# Side-chain swaps in an antibody against a Streptomyces DUF2283 protein

Our target was a DUF2283 domain-containing protein from Streptomyces: MHIDYDRENDTAYVSLVAHVADGAAVRQIPVDGVGADAEVFLDVDASGRLLGIEVIGAGGALPVEVLEQASTG

Our starting binder was this antibody Fv: VH: EVQLVQSGAEVKKPGASVKVSCKASGYTSTLQPIHWVRQAPGQGLEWIGGIRMKYGDTIYRRKFQGRVTMTADTSTSTVYMELSSLRSEDTAVYYCARRREKSLGYWGQGTLVTVSS VL: DVQVTQSPSSLSASVGDRVTITCRSSQSLQLGPNKNQLSWYLHKPGKAPQLLIYEASKRASGVPDRFSGSGSGTDFTLTISSLQPEDFATYYCMQLMETPYTFGQGTKVEIK

This is the structural model for those sequences.
């Protein structure tokens, strides 16, 4: 499990797997109720398993401690 | 501001492949997907899929699975869409796009691909 | 997959007319209160699509207030309160509730 954070664009990605095969994700699903103005998406595979979480507006959606520990490269 | 600049028009024969580029500049996140949308003459808009530049992970509309390949080059902030086994119905303007305002709000200028015998 | 269907396919109108376009979804697009995952676009030949309305009812930056969106769940409407010469174009709704993202077939607004 790994978290990347792009501070300039305030976008984070939580990777639950180390490598996603080309086309492994088949659905991206939005989620409500996280942060006031954030957009949160679940990336799922064909069997419905979660592969990762995309967070736009991450500064208002994730704890500061999480963002400070995220990779910024 | 984000700008998406696409490669120029292409003319292809049926059975060939085409590779369209989309260069992102400005405040561009490698974590947010670049999407591809096309419009055939006299037809509506059709979403093809998307790629996240950072990881190269993709999602394709089932109709294009097996004929489309998307790749990214993070060093040049460029994504590519390759469509193989071209048919006349693949004649279309191909757009790259990215999210803004909770929808696809940033669009490239479009690339006309013509497939004719 | 989620399907969206527009009505009408085309219409003829004059400058100053009130125009309405409807979009119906095969599934609910309501993610939460006032968070319907439906957008409206304007498209002219030779130009990129332009976002007009997001989340069913919210105007994108720089879009004139004569454009408004309404609806919830499965039924949505785009309204142009007083048609201007630059509004003759094709309009699309698009659902963003889940991938694959899908567009309506389009509504061409032509000068009468």
């Amino acid at each position: 499990m790994h978290i990347d954070y792009d501070r300039e664009n305030d976008t984070a990605y939580v990777s639950l797997v180390a490598h996603v095969a080309d086309g492994a994700a088949v659905r991206q699903i939005p989620v409500d109720g996280v942060g006031a103005d954030a957009e949160v998406f679940l990336d799922v595979d064909a069997s419905g398993r979660l592969l990762g979480i995309e967070v736009i507006g991450a500064g208002g959606a994730l704890p500061v401690e999480v963002l400070e520990q995220a990779s910024t490269g | 501001e984000v700008q998406l600049v696409q490669s120029g028009a292409e003319v292809k024969k049926p059975g060939a492949s085409v590779k369209v580029s989309c260069k992102a500049s400005g405040y561009t996140s490698t974590l947010q997907p670049i999407h591809w949308v096309r419009q055939a003459p006299g037809q509506g808009l059709e979403w093809i899929g998307g790629i996240r530049m950072k990881y190269g992970d993709t999602i394709y509309r089932r109709k294009f699975q097996g004929r489309v390949t998307m790749t990214a080059d993070t060093s040049t902030s460029t994504v590519y869409m390759e469509l193989s086994s071209l048919r006349s119905e693949d004649t279309a303007v191909y757009y790259c796009a990215r999210r803004r305002e909770k929808s696809l709000g940033y669009w490239g200028q479009g690339t006309l691909v013509t497939v004719s015998s | 997959d989620v399907q969206v269907t527009q009505s009408p396919s085309s219409l003829s109108a004059s400058v100053g007319d009130r125009v309405t376009i409807t979009c119906r979804s095969s599934q609910s697009l309501q993610l939460g209160p006032n968070k319907n995952q439906l957008s409206w676009y304007l498209h002219k030949p030779g130009k990129a699509p332009q976002l007009l309305i997001y989340e069913a009812s919210k105007r994108a930056s720089g879009v004139p207030d004569r454009f408004s969106g309404s609806g919830s769940g499965t039924d949505f409407t785009l309204t142009i309160s007083s048609l201007q010469p630059e509004d003759f174009a094709t309009y699309y709704c698009m659902q963003l509730m889940e991938t694959p993202y899908t567009f309506g077939q389009g509504t061409k607004v032509e000068i009468k």

The site lay across several strands and their loops. It was rich in acids, including D4, D32, D37, E39, D43 and E54, with packing surfaces at Y13, V26, P30, F41 and I56.

Target residues carry no prefix here, while H: and L: mark the binder's heavy and light chains, each numbered sequentially rather than by an antibody scheme. Every complex was a model, and every binding outcome was computed rather than measured. Each candidate was built on the best design so far, the baseline, and compared with it.

## L to M at position H:31, Y to L at H:55, E to Q at L:98

We began with three swaps at once. H:L31 rested against D4, Y5, T11 and A12. H:Y55 lay against D4 and Y13 and hydrogen-bonded to D4, while L:E98 formed a salt bridge with R27.

Predicted affinity decreased, so the starting design remained the baseline. The methionine touched only D4, the new leucine only Y13, and the glutamine met R27 without a charge pair. Hydrogen bonds from H:Q32 to T11 and H:Y60 to D22 also disappeared. These losses probably added up, though we could not single out one swap.

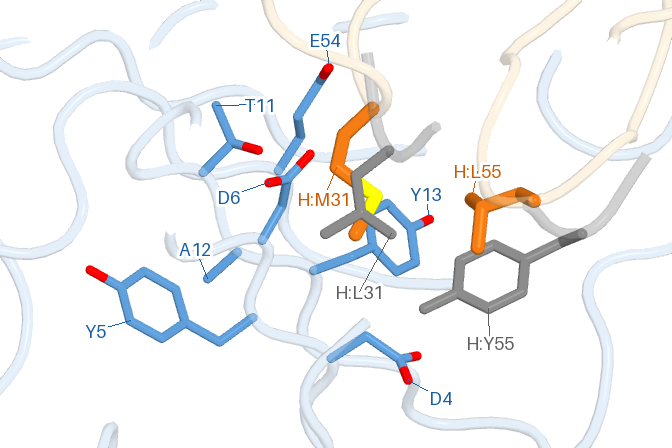
L to M at H:31 and Y to L at H:55 near D4, Y5 and Y13, with old side chains gray, new ones orange and target residues blue. Here and below, any dashes link polar atoms that lie close in one sampled model; some don't hold up in repeat predictions, and the text doesn't count them.

## K to N at position H:54, L to N at L:31, M to W at L:97

Of the residues replaced here, L:L31 was the most engaged, covering P30, V31 and D32. H:K54 only grazed D4 and G73, and L:M97 brushed P30.

Predicted affinity decreased sharply, and modelling found no reliable placement for the candidate. A polar asparagine may have suited the proline and valine poorly, or the bulky tryptophan may have crowded the interface.

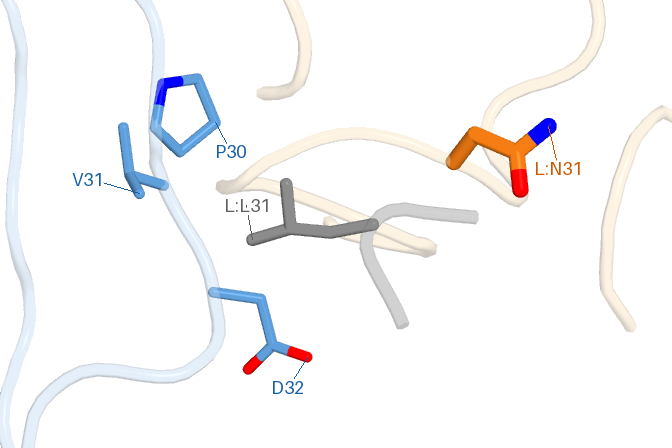
L to N at L:31, overlaid on the baseline pose beside P30, V31 and D32.

## P to D at position H:33, E to D at L:98

Both swaps introduced aspartate. H:P33 had sat just within reach of E54, and L:E98 had paired with R27.

The result was a large decrease in predicted affinity, with no dependable complex to inspect. An acid beside E54 plausibly caused repulsion, although the shorter reach at L:98 could also have mattered.

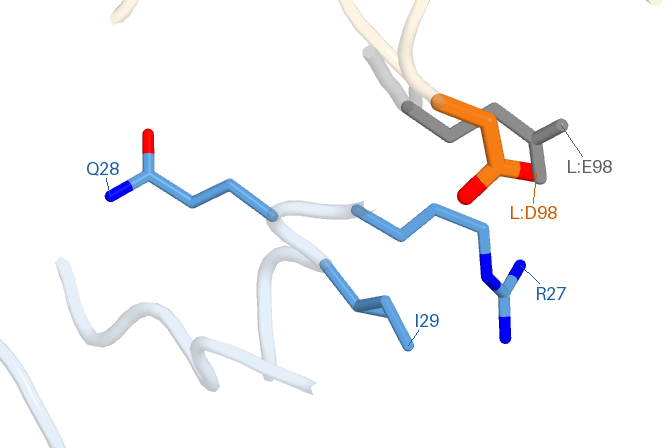
E to D at L:98, placed on the baseline pose near R27, Q28 and I29.

## T to N at position H:28, I to A at H:59, R to Y at H:99

This candidate altered all three heavy-chain binding loops. H:T28 skimmed D6 and N9, H:I59 lay along A25, V26 and R27, and H:R99 paired with E39 while leaning on F41.

Predicted affinity decreased steeply, and the binding pose became uncertain. Tyrosine could not supply arginine's charge, and alanine offered far less surface than isoleucine, so either might have been responsible.

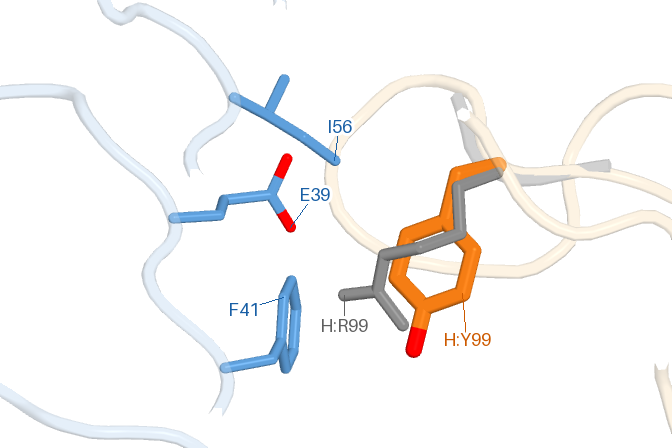
R to Y at H:99, superimposed on the baseline pose with E39, F41 and I56.

## I to T at position H:59

Here the isoleucine against A25, V26 and R27 was changed alone, to a residue with similar branching.

That one swap greatly decreased predicted affinity and left no trustworthy pose. Because threonine is smaller and carries a hydroxyl, the likely lesson was that this patch needed a substantial nonpolar side chain.

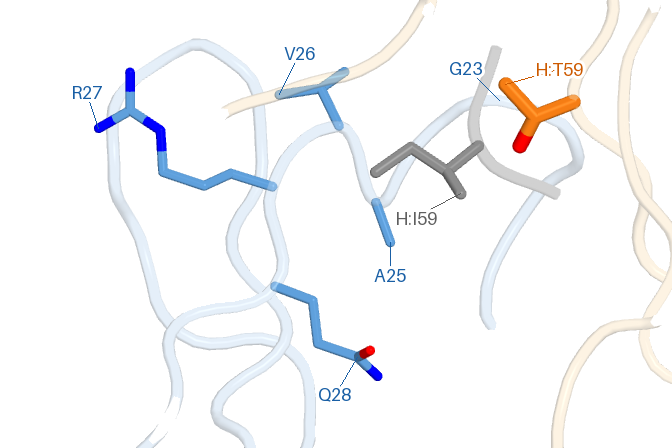
I to T at H:59, shown with A25, V26 and R27.

## Q to R at position L:37

L:Q37, in the first light-chain binding loop, had made no lasting contact with the target.

With arginine there, predicted affinity increased, and the candidate became the baseline. L:R37 formed a salt bridge with E39 and settled against F41, while H:R99 shifted its packing from F41 to I56. Arginine seemed to suit this spot twice over, offering a charged tip to the acid and a long side chain to the aromatic ring.

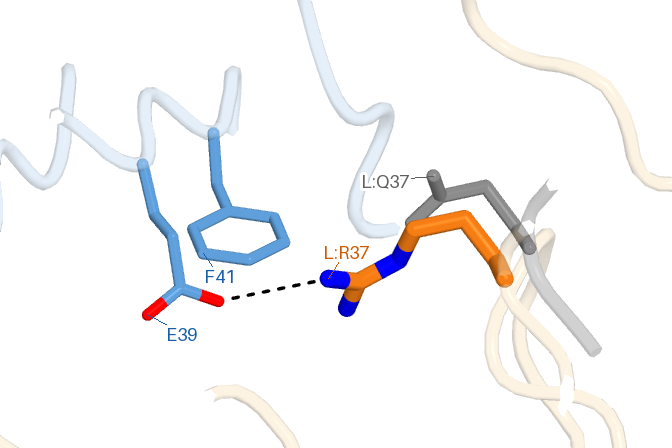
Q to R at L:37, shown with E39 and F41.

## L to I at position H:31, K to R at H:102, A to E at L:60

In the new baseline, H:L31 touched D4, Y5, T11, A12 and Y13. H:K102 paired with D37 and rested on E39, and L:A60 had no regular partner.

Predicted affinity decreased markedly, and we kept the baseline. H:I31 picked up D6 but lost T11 and Y13, and nearby H:S29, H:Q32 and H:Y55 each lost packing. Yet H:R102 bridged to both D37 and E39, and H:K54 to D4. Isoleucine's different branching may have unsettled the first heavy-chain loop, or the added glutamate may have been unwelcome near so acidic a target.

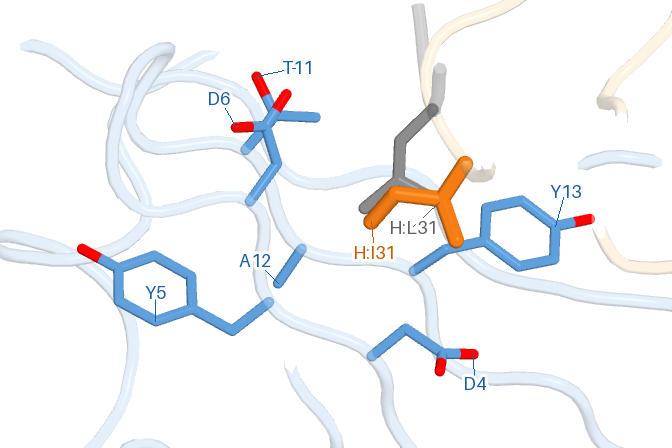
L to I at H:31, among D4, Y5, D6, T11, A12 and Y13.

## T to S at position H:58, T to I at L:99

Two threonines changed together. H:T58 hydrogen-bonded to D22 and the backbone of G23, and L:T99 to the backbone of Q28.

This pair increased predicted affinity, and both swaps were carried forward. H:S58 still bonded to D22 and now used its own backbone to engage D22 and G23. L:I99 traded the hydrogen bond for packing against Q28. Elsewhere L:R37 reached P30, while L:E98 lost its salt bridge and H:Q32 left I56. The loops may have seated more comfortably, but neither swap was tested alone.

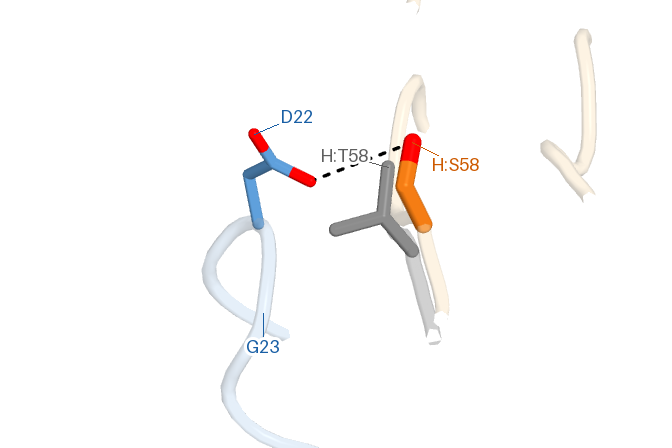
T to S at H:58, beside D22 and G23.

## R to Y at position H:52, L to R at L:31, I to M at L:99

H:R52 had lain against Y13 and paired with D43. On the light chain, L:L31 covered P30 through D32, and L:I99 touched Q28.

A large decrease in predicted affinity followed, and no convincing pose emerged. Likely costs were the missing positive charge near D43 and the loss of leucine's nonpolar fit against P30 and V31.

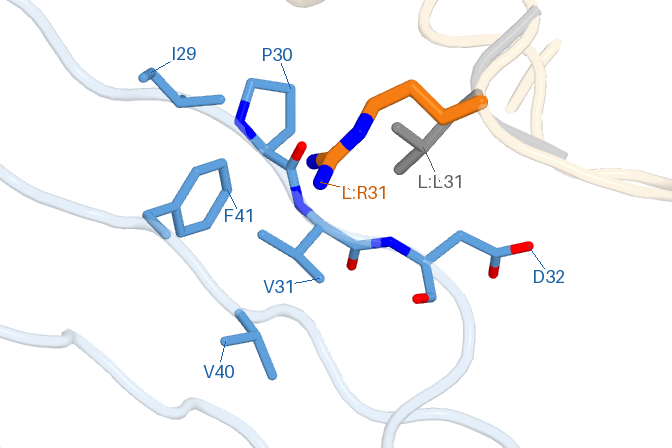
L to R at L:31, overlaid on the baseline pose near P30, V31, D32 and F41.

## Y to M at position H:27, R to Q at H:52, P to R at L:33

Before these swaps, H:Y27 rested on E8, H:R52 engaged Y13 and D43, and L:P33 lightly touched D32.

For this candidate, predicted affinity decreased strongly. H:M27 held no stable contact, H:Q52 merely brushed Y13, and L:R33 still only grazed D32. New bonds from H:K54 to D4 and H:Y55 to the target's histidine H2 apparently could not compensate. Losing the D43 salt bridge was again a reasonable suspect.

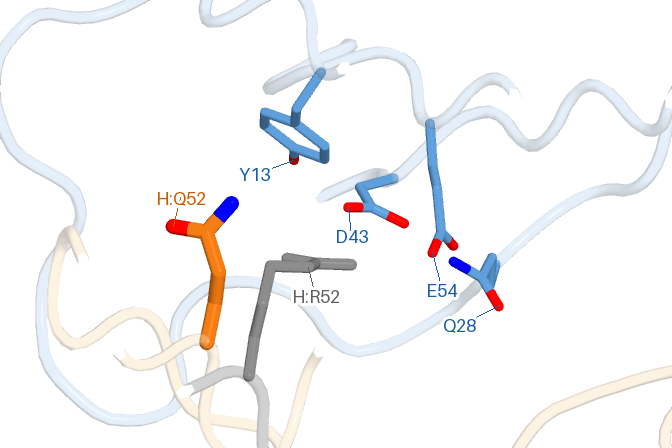
R to Q at H:52, shown with Y13, Q28, D43 and E54.

## S to N at position H:58, R to A at H:99, L to V at L:31

H:S58 was hydrogen-bonded to D22 and G23, H:R99 paired with E39 and touched I56, and L:L31 lay across P30, V31 and D32.

Together the swaps decreased predicted affinity by a wide margin, leaving the pose unresolved. Alanine removed a charge and valine shortened a nonpolar side chain, both plausible causes that we had no contacts to confirm.

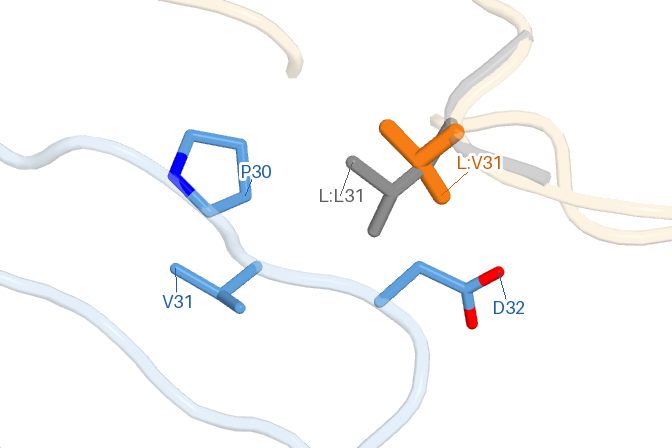
L to V at L:31, set on the baseline pose with P30, V31 and D32.

## P to R at position H:33, S to T at H:58, K to R at H:102

H:P33 had only glancing contact with E54. H:S58, here returned to threonine, bonded to D22 and G23, while H:K102 paired with D37 and lay against E39.

Predicted affinity increased, and all three swaps entered the baseline. H:R33 formed a salt bridge with D43, H:T58 resumed its original hydrogen bonds, and H:R102 bonded to the backbone of D37 while staying against E39. H:R52 also gained a hydrogen bond to Y13. The extra positive charge at D43 offered an attractive explanation, although the gain belonged to the trio.

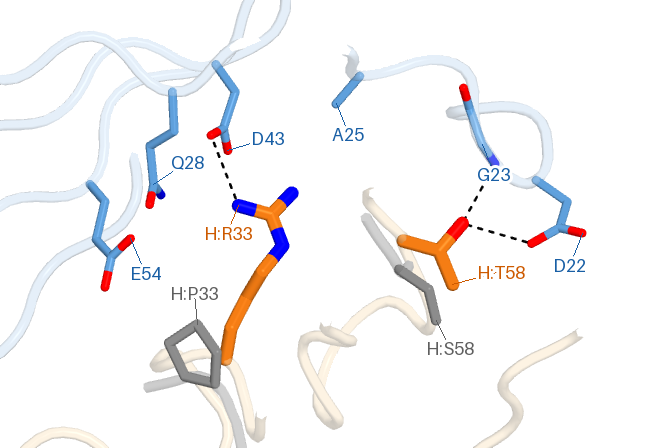
S to T at H:58 and P to R at H:33, with D22, G23, D43 and E54.

## R to S at position L:37

L:R37 now lay against P30 and F41 and held its salt bridge to E39.

Serine brought a steep decrease in predicted affinity. It made no persistent contact, and L:L31 slipped off V31, though L:K35 and L:I99 gained some packing. With both glutamine and serine faring worse than arginine, this position appeared to reward length and positive charge.

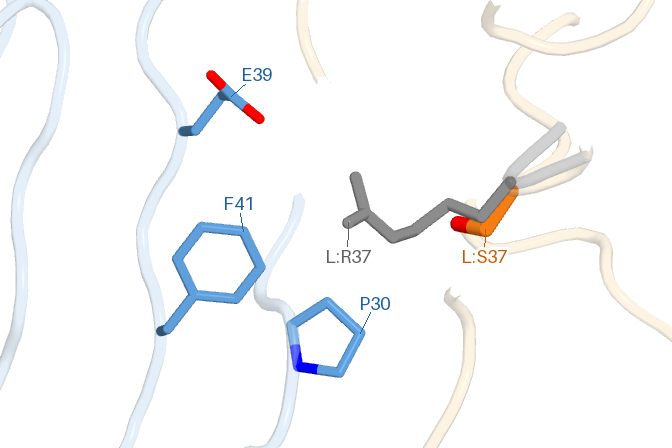
R to S at L:37, near P30, E39 and F41.

## R to K at positions H:33 and H:102

These swaps both preserved charge. H:R33 had paired with D43, and H:R102 had bonded to the D37 backbone and touched E39.

Predicted affinity decreased, so the arginines stayed. H:K33 only skimmed Q28 and D43, whereas H:K102 did form a salt bridge with D37. H:R52 also lost its hydrogen bond to Y13. The contacts suggested that lysine lacked the reach or geometry needed at H:33, though the paired swaps left that unproven.

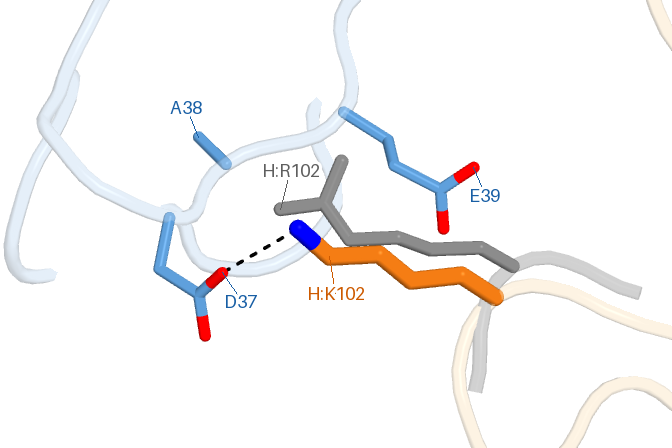
R to K at H:102, beside D37, A38 and E39.

## R to Y at position H:33, P to K at L:33, I to A at L:99

H:R33 supplied a salt bridge to D43. The other two were peripheral, with L:P33 brushing D32 and L:I99 brushing V26 and Q28.

We saw a decrease in predicted affinity, and the baseline stood. H:Y33 leaned on Q28, L:K33 hardly engaged D32, and L:A99 met Q28 through packing and a backbone hydrogen bond. L:E98 regained its bridge to R27, but L:R37 left P30. Giving up the D43 pairing may have outweighed the gains.

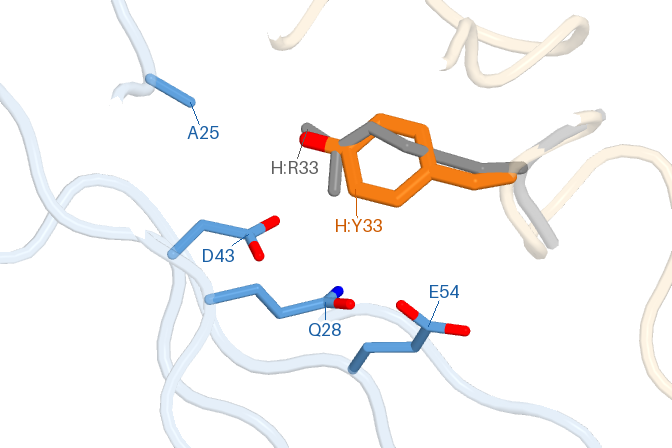
R to Y at H:33, shown with A25, Q28, D43 and E54.

## Y to P at position H:27, R to V at H:52

H:Y27 hydrogen-bonded to D6 and N9 and rested on E8 and N9. H:R52 bonded to and lay against Y13, and bridged D43 and E54.

Predicted affinity decreased, and neither swap was kept. Proline scarcely reached N9, valine touched Y13 and E54 without polar bonds, and H:I59 lost V26 and R27. H:R33 picked up a salt bridge to E54, which may have cushioned the loss of the neighbouring arginine.

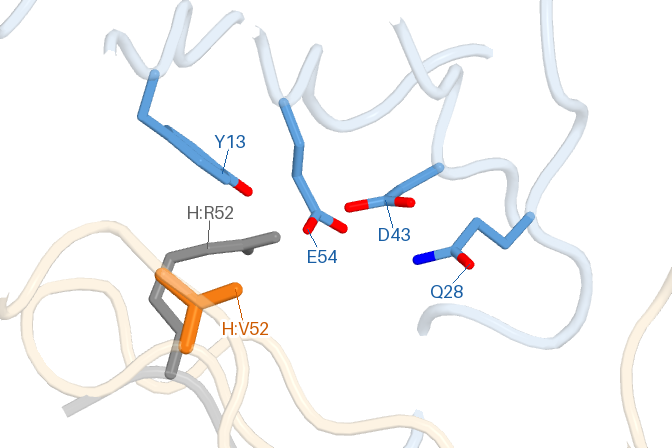
R to V at H:52, among Y13, Q28, D43 and E54.

## The resulting design and what the target favored

The best design came from the twelfth candidate: VH: EVQLVQSGAEVKKPGASVKVSCKASGYTSTLQRIHWVRQAPGQGLEWIGGIRMKYGDTIYRRKFQGRVTMTADTSTSTVYMELSSLRSEDTAVYYCARRRERSLGYWGQGTLVTVSS VL: DVQVTQSPSSLSASVGDRVTITCRSSQSLQLGPNKNRLSWYLHKPGKAPQLLIYEASKRASGVPDRFSGSGSGTDFTLTISSLQPEDFATYYCMQLMEIPYTFGQGTKVEIK

Its predicted affinity had increased greatly over the start. It carried P to R at position H:33, K to R at H:102, Q to R at L:37 and T to I at L:99.

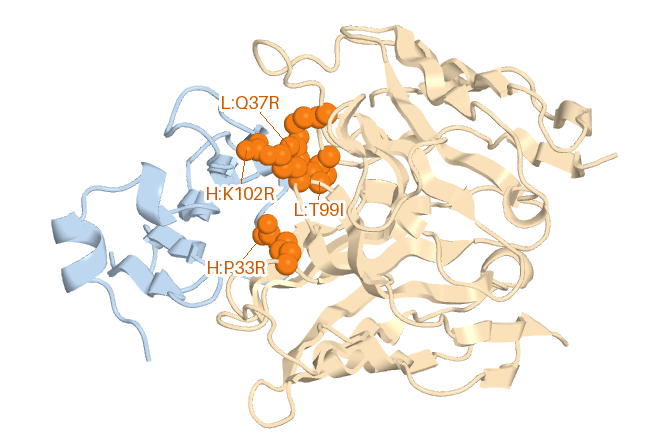
The whole final complex, with the target pale blue, the binder pale orange and side chains that differ from the start as orange spheres.

Above all, the predictions favored arginines facing the target's acids: L:R37 and H:R99 at E39, H:R33 and H:R52 at D43 and E54, and H:R102 beside D37. Only L:R37 was supported by single swaps. Placement seemed essential, since positive side chains at L:33 found no salt bridge.

Around those charges, the models favored nonpolar packing from H:I59, H:L31 and L:L31, with the clearest evidence at H:59. They also retained hydrogen-bonding tyrosines at H:27 and H:55, and accepted either threonine or serine at H:58 beside D22.

The predictions argued against adding an acid near E54, removing the interface arginines, or making the packing residues smaller or more polar. Even conservative swaps, such as arginine to lysine or leucine to isoleucine, appeared in candidates whose predicted affinity decreased.